Designing a minibinder for the Ig-like domain of mouse alpha-protein kinase 2

Target sequence: PVLLKRIQAEMAPEHSGNIKLSCQFSEIHEDSTVCWTKDSKSIAQAKKSAGDNSSVSLAIVQAGQKDQGLYYCCLKNSYGKVTAEFNLT

Starting binder sequence: SEKERYKYFEREIKKAKKRILKKAKKEGLSTKELGKELMKDAEKIRKKKGLKPYEYMNELLVRAFFALNAALNQ

In silico complex, binder last:
């Protein structure tokens, strides 16, 4: 797998005070695991199947200073893994 | 040019940040209210010059939001 779009942050218009992190990987051809990490701790996981949307996102609810830090998003399958990073400040 | 549009939006967001900070210190705005005010001002700024939504606008807004939170929690 490869990273097609880097992690981007945006404010969520329908949920004021929320922030959405998103990125896009290459097309999902087989079962894959997506893991979001903040400051070396796993904070969310999801599974993807062949044909699933290759865009992934993380919602940060009522975002504040506690949510600043270094985020990673990793997609892993039998072909390998790819990791994207973003420093939320 | 794209550089001129970026500079315009960045400058106007800095002004909006100052206005919102003064309001928040005076009225005690919540995190949700800070976000609403910032997004409202950003939309007005963008539309005043007929700007399309660009990716850099999203990141500028997020960073402005955290700067506001930092200033209010000190």

All structures here are computed, so every effect on binding is a prediction rather than a measurement.

Step 1. Gain, loss or no change from the binder edits E55D, V62I, A67P and N73S? Result: A large predicted loss. The variant cannot be placed reliably on the target. In the starting design, which remains the reference, binder E55 hydrogen-bonds to target Q8 and binder V62 rests against target A9, E10 and I19. Proline at 67 could also distort helix 3, the main binding helix.

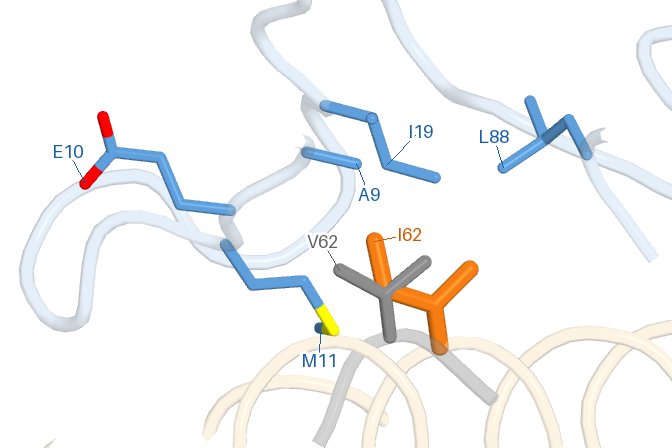
V62I beside target A9, E10, M11, I19 and L88, with the old side chain gray, the new one orange and target residues blue. Each close-up shows one of several predicted models, with close polar atoms joined by dashes; the text goes by what most predictions agree on, which may be fewer bonds.

Step 2. Is the variant with L38M, V62M, R63Q and F65W a stronger or weaker binder than the reference? Result: Much weaker, by prediction. No dependable binding arrangement emerges. Binder V62 and F65 both lie against target I19 in the reference, so enlarging them together may crowd that nonpolar surface.

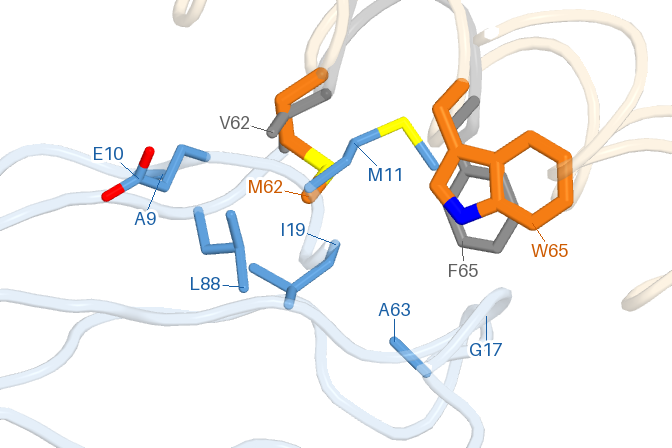
V62M and F65W, overlaid on the reference pose, near target A9, M11, I19 and A63.

Step 3. Is the combination of R5F, M39L and L61F an upgrade? Result: No, a predicted downgrade. Its placement is uncertain. In the reference, binder M39 on helix 2 and L61 on helix 3 both touch target M11. A branched leucine and a rigid ring may fit there less well.

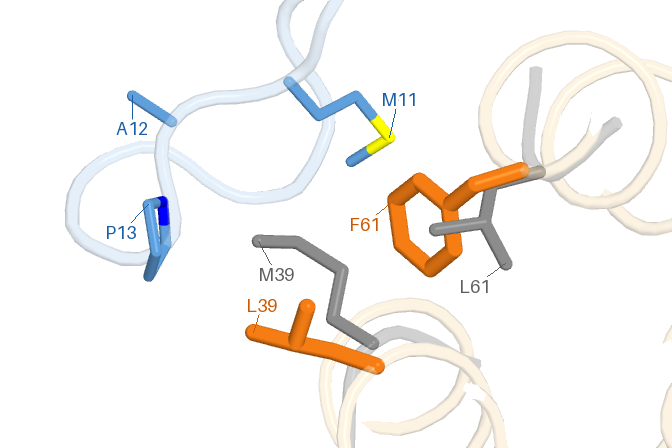
M39L and L61F near target M11, A12 and P13.

Step 4. Gain, loss or no change from R63E and N69Q? Result: A large predicted gain. Both edits enter the reference. Binder N69 only grazes target A63, whereas the longer Q69 hydrogen-bonds to its backbone. Binder E63 gives up the arginine's hydrogen bonds to target T89, so those appear dispensable. The added reach at 69 is a plausible benefit, but neither edit is tested alone.

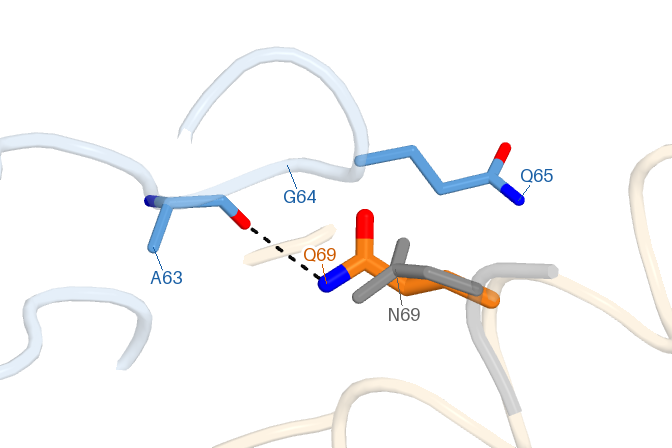
N69Q beside target A63, G64 and Q65.

Step 5. Do L61K, E63R and Q69E make a stronger or weaker binder? Result: A much weaker one is predicted. The model finds no convincing pose. Unlike glutamine, glutamate at binder 69 cannot donate a hydrogen bond to the backbone of target A63. Lysine at 61 also brings a charge near the nonpolar target M11.

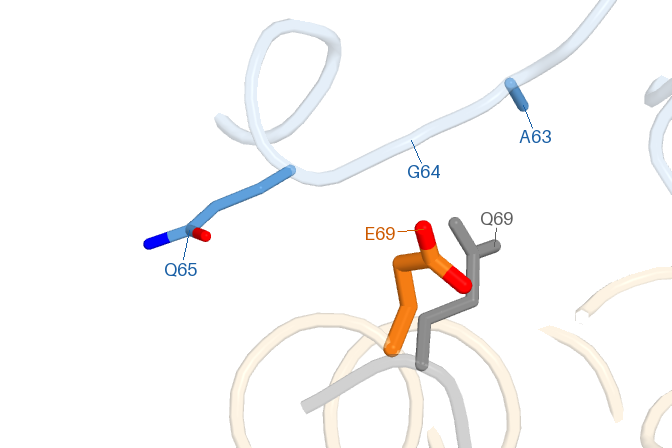
Q69E beside target A63, G64 and Q65.

Step 6. Are M39I, V62L and E63R an upgrade? Result: No, a steep predicted downgrade. Binder I39 keeps target M11 but loses A12 and P13, and binder L62 loses target E10. Binder R63 does not recover its hydrogen bonds to target T89. The salt bridge to target R6 passes from binder E59 to E55, and binder F65 leaves target I19, suggesting a disturbed fit along helix 3.

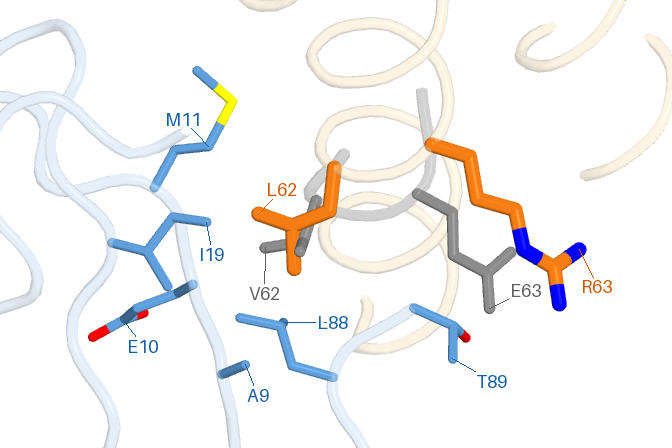
V62L and E63R near target A9, E10, M11, I19 and T89.

Step 7. Gain, loss or no change from R46K, P53S, E55V and L61M? Result: A predicted gain. All four edits carry forward. Binder M61 settles against target M11, which leucine only brushed, and its flexible nonpolar chain may be what helps. The gain comes even though binder V55 gives up the hydrogen bond to target Q8 and binder M39 loses target A12. Positions 46 and 53 make no lasting contact.

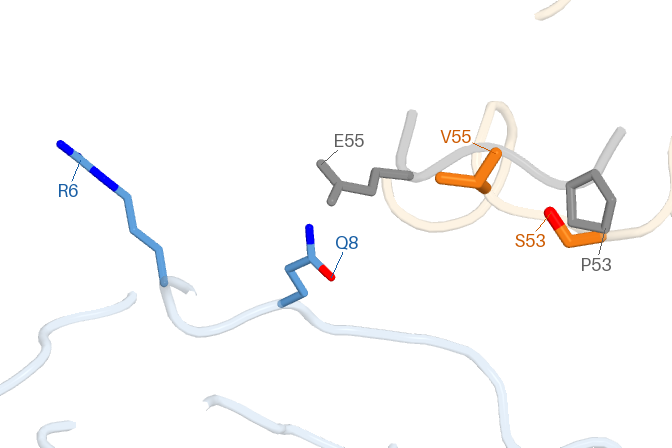
E55V and P53S, with target R6 and Q8.

Step 8. Is the K17I, D41E and Y54T variant stronger or weaker than the reference? Result: Much weaker in the model. None of these positions, in helix 1, helix 2 and a loop respectively, holds the target before or after. Yet binder K32, F65 and Q74 lose contacts with target S16, G17 and Q65, respectively. The effect seems indirect.

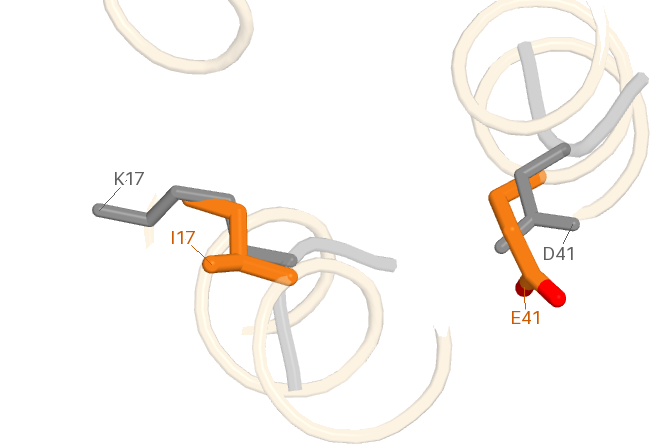
K17I and D41E, with no target residue close enough to draw.

Step 9. Is E63W with F65Y an upgrade? Result: No, a major predicted downgrade. The variant has no trustworthy pose. Binder F65 ordinarily covers target M11, G17, I19 and A63, a largely nonpolar patch where a tyrosine hydroxyl may lack a partner. The bulky tryptophan near target T89 could also be responsible.

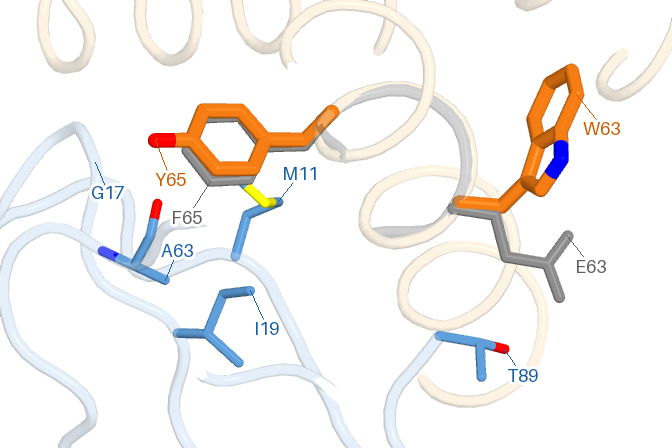
F65Y and E63W, overlaid on the reference pose, near target M11, G17, I19, A63 and T89.

Step 10. Gain, loss or no change from T31N, L34I and Y54T? Result: A computed gain. This variant becomes the reference. Binder 31 on helix 2 loses its contact with target Q62, and positions 34 and 54 still have no regular target partner. Binder Q69 adds a hydrogen bond to the backbone of target Q65, perhaps through a small change in seating. Y54T also appears in step 8, so it does not dictate the outcome alone.

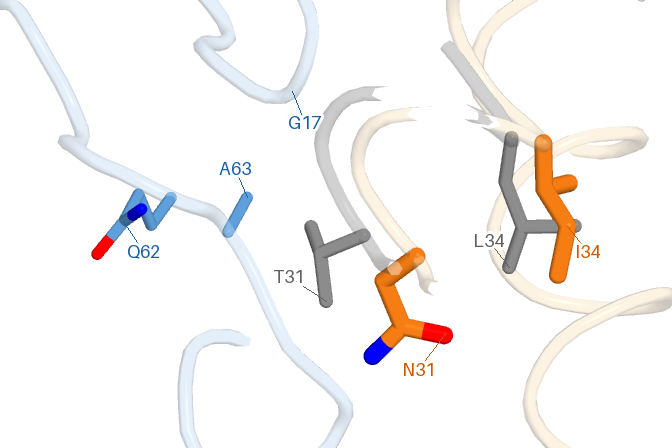
T31N and L34I, with target G17, Q62 and A63.

Step 11. Do D41E and E43N give a stronger or weaker binder? Result: Far weaker, as predicted. Neither helix 2 position contacts the target consistently, but the binder shifts. Binder E59 comes away from target F86, and binder F66 from target A63. The contacts do not reveal why it moves.

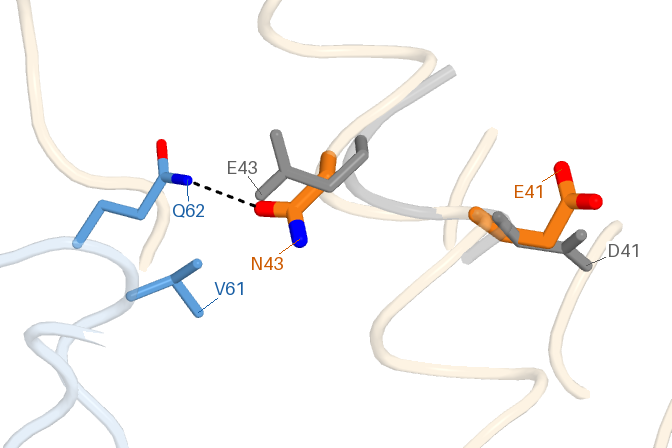
E43N and D41E, with the old binder overlaid on the new pose, and target V61 and Q62.

Step 12. Are R5A, K17I and K44R an upgrade? Result: No, a large predicted downgrade. None touches the target steadily. Binder K36 replaces K32 against target S16, while binder L38 loses target M11 and binder E59 loses target F86. K17I is shared with step 8, which makes it a suspect, though it is never isolated.

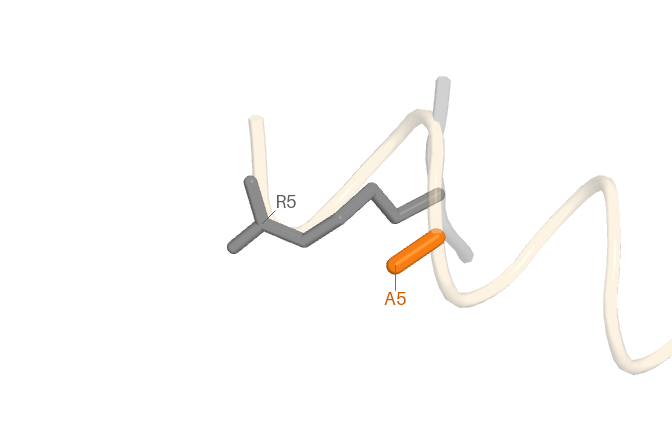
R5A, with no target residue near enough to show.

Step 13. Gain, loss or no change from D41E and Y56E? Result: Essentially no predicted change. The reference stays. Neither position engages the target, and a new hydrogen bond from binder N73 to target Q65 brings no clear benefit. D41E is evidently tolerable in this pairing.

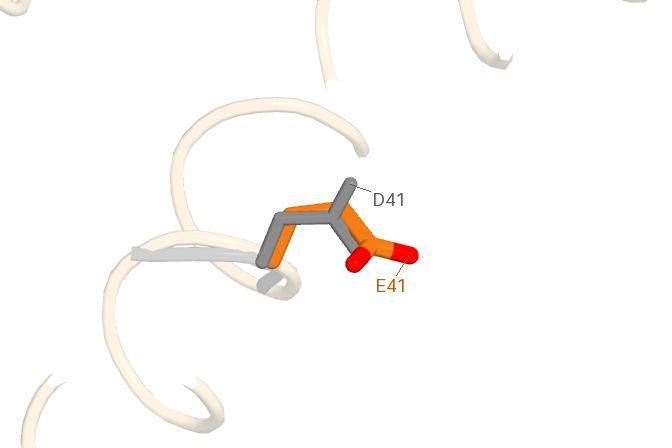
D41E, with no target residue within drawing range.

Step 14. Is the variant with M39K, V55N, E59L and A70Q stronger or weaker? Result: Predicted to be far weaker. Binder L59 cannot keep glutamate's salt bridge to target R6 or its hydrogen bond to the backbone of target A9, a likely cost. Binder K39 gains a hydrogen bond to the backbone of target P13 but leaves M11. Binder 55 still touches target Q8, and binder 70 still only skims target Q65.

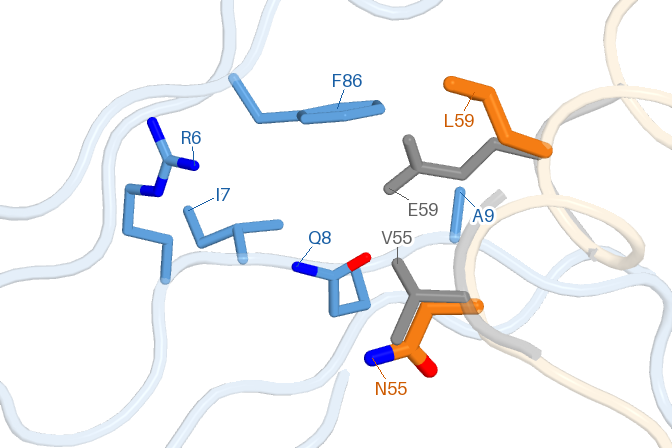
E59L and V55N near target R6, Q8, A9 and F86.

Step 15. Is E10K with E43N an upgrade? Result: No, more of a sidegrade in the prediction. The reference is unchanged. Neither binder position has a steady target contact, and binder F66 loses target T89 at little apparent cost. E43N and D41E are thus each tolerated in other company, so step 11 may reflect their combination.

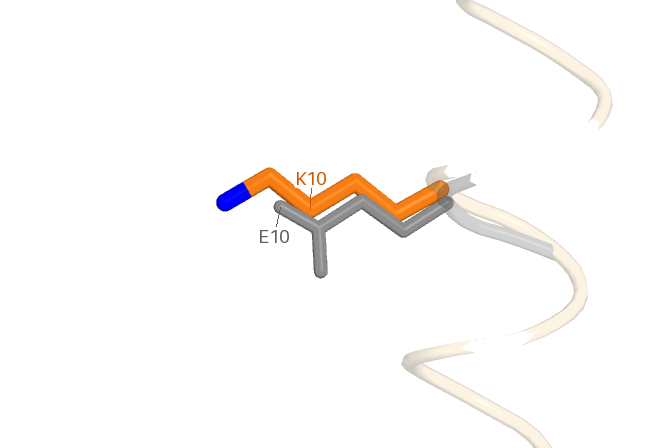
E10K, with no target residue close enough to appear.

Step 16. Gain, loss or no change from G35M, E59I and Q74H? Result: A heavy predicted loss. Binder M35 reaches target M11, G17, N18 and I19, but binder K32, V62 and F65 each lose contact elsewhere, possibly through crowding. Binder I59 forfeits the bonds to target R6 and A9, and binder 74 loses its backbone hydrogen bond to target Q65. The new packing does not appear to compensate.

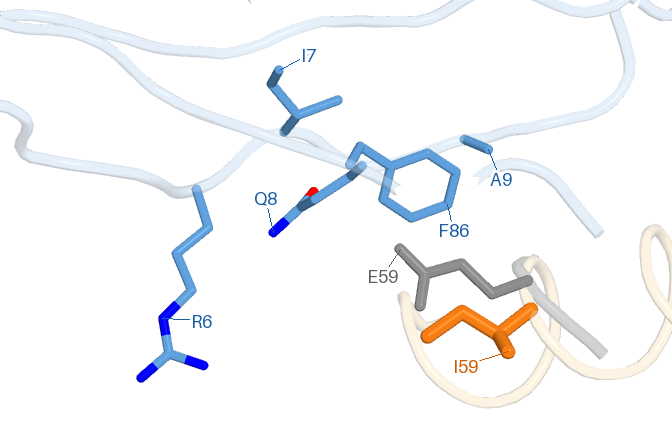
E59I near target R6, Q8, A9 and F86.

Step 17. Do E59Y, M61P, F66Q and Q69W make a stronger or weaker binder? Result: Much weaker, according to the model. No reliable pose is found. The edits remove the charge facing target R6, the ring against target I19 and L88, and the amide that bonds to the backbone of target A63 and Q65. They also put proline inside helix 3, so no single cause stands out.

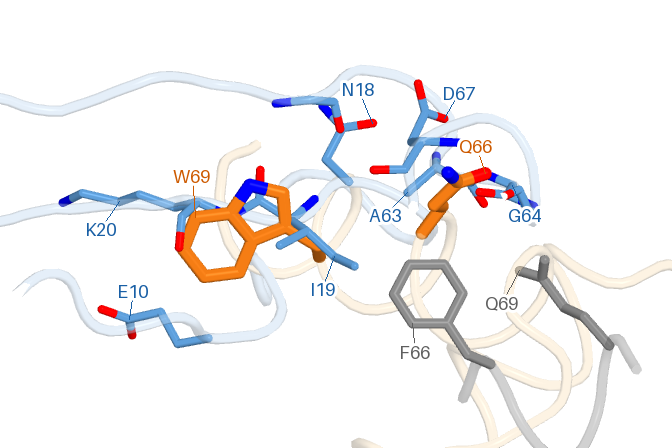
Q69W and F66Q, overlaid on the reference pose, near target I19, A63, G64 and Q65.

Step 18. Are M39R, V55L and F66M an upgrade? Result: No, a predicted downgrade. Binder M66 keeps target I19, L88 and T89 but loses A63, G64 and Q68, suggesting that a broad ring fills this site better. Binder R39 trades packing against target M11 for a hydrogen bond to its backbone, while binder L55 stays on target Q8.

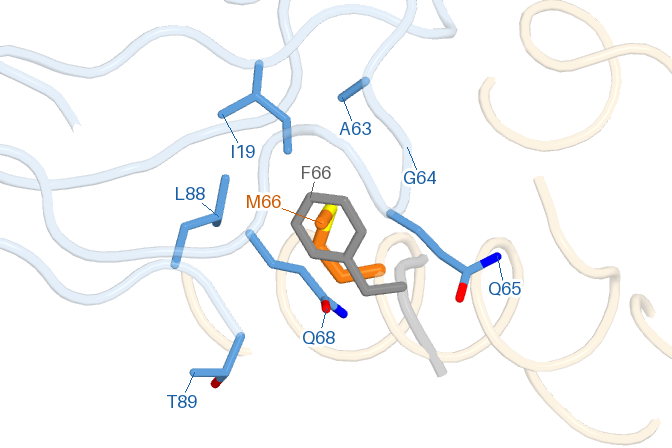
F66M among target I19, A63, G64, Q68, L88 and T89.

Step 19. Gain, loss or no change from D41E and A64I? Result: No appreciable change is predicted. The reference stands. Binder 64 lies on helix 3 but, like 41, forms no stable target contact. As in step 13, binder N73 gains a hydrogen bond to target Q65 without an evident advantage.

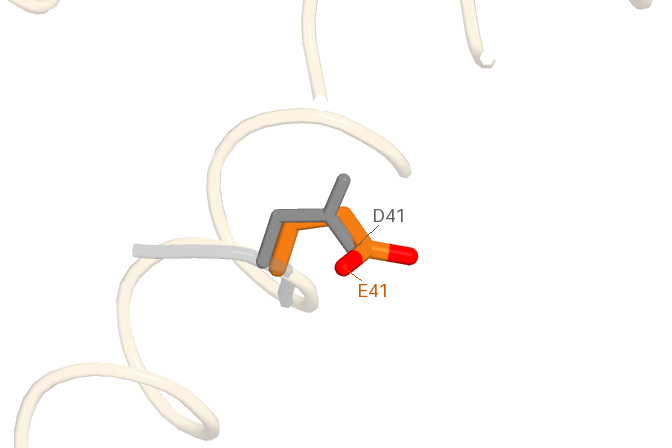
D41E, with no target residue nearby to draw.

The best design overall is the step 10 variant, predicted to bind far better than the start and with a confidently modelled interface. It carries T31N, L34I, R46K, P53S, Y54T, E55V, L61M, R63E and N69Q.

Final binder sequence: SEKERYKYFEREIKKAKKRILKKAKKEGLSNKEIGKELMKDAEKIKKKKGLKSTVYMNELMVEAFFALQAALNQ

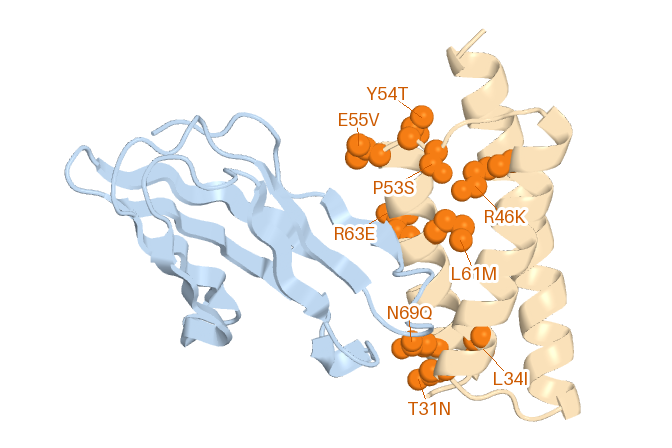
The whole final complex, with the target pale blue, the binder pale orange and side chains that differ from the start as orange spheres.

Because edits always come in groups, individual preferences are inferences. The predictions favor a nonpolar center on binder helix 3: a compact valine at 62 against target A9 and E10, phenylalanine at 65 over target M11, I19 and A63, and phenylalanine at 66 between target I19, Q68 and L88. Flexible methionines at binder 39 and 61 suit target M11.

Around that center, they favor glutamate at binder 59, pairing with target R6 and the backbone of A9, and glutamine at binder 69, reaching the backbone of target A63 and Q65. Binder 63 fares best as glutamate, with no need to hydrogen-bond to target T89.

The predictions argue against extra bulk at binder 35, 62 or 65, positive charge at 39 or 61, loss of the acid at 59 or the ring at 66, and proline within helix 3. Positions away from the interface also deserve care, since edits there can change the modelled fit.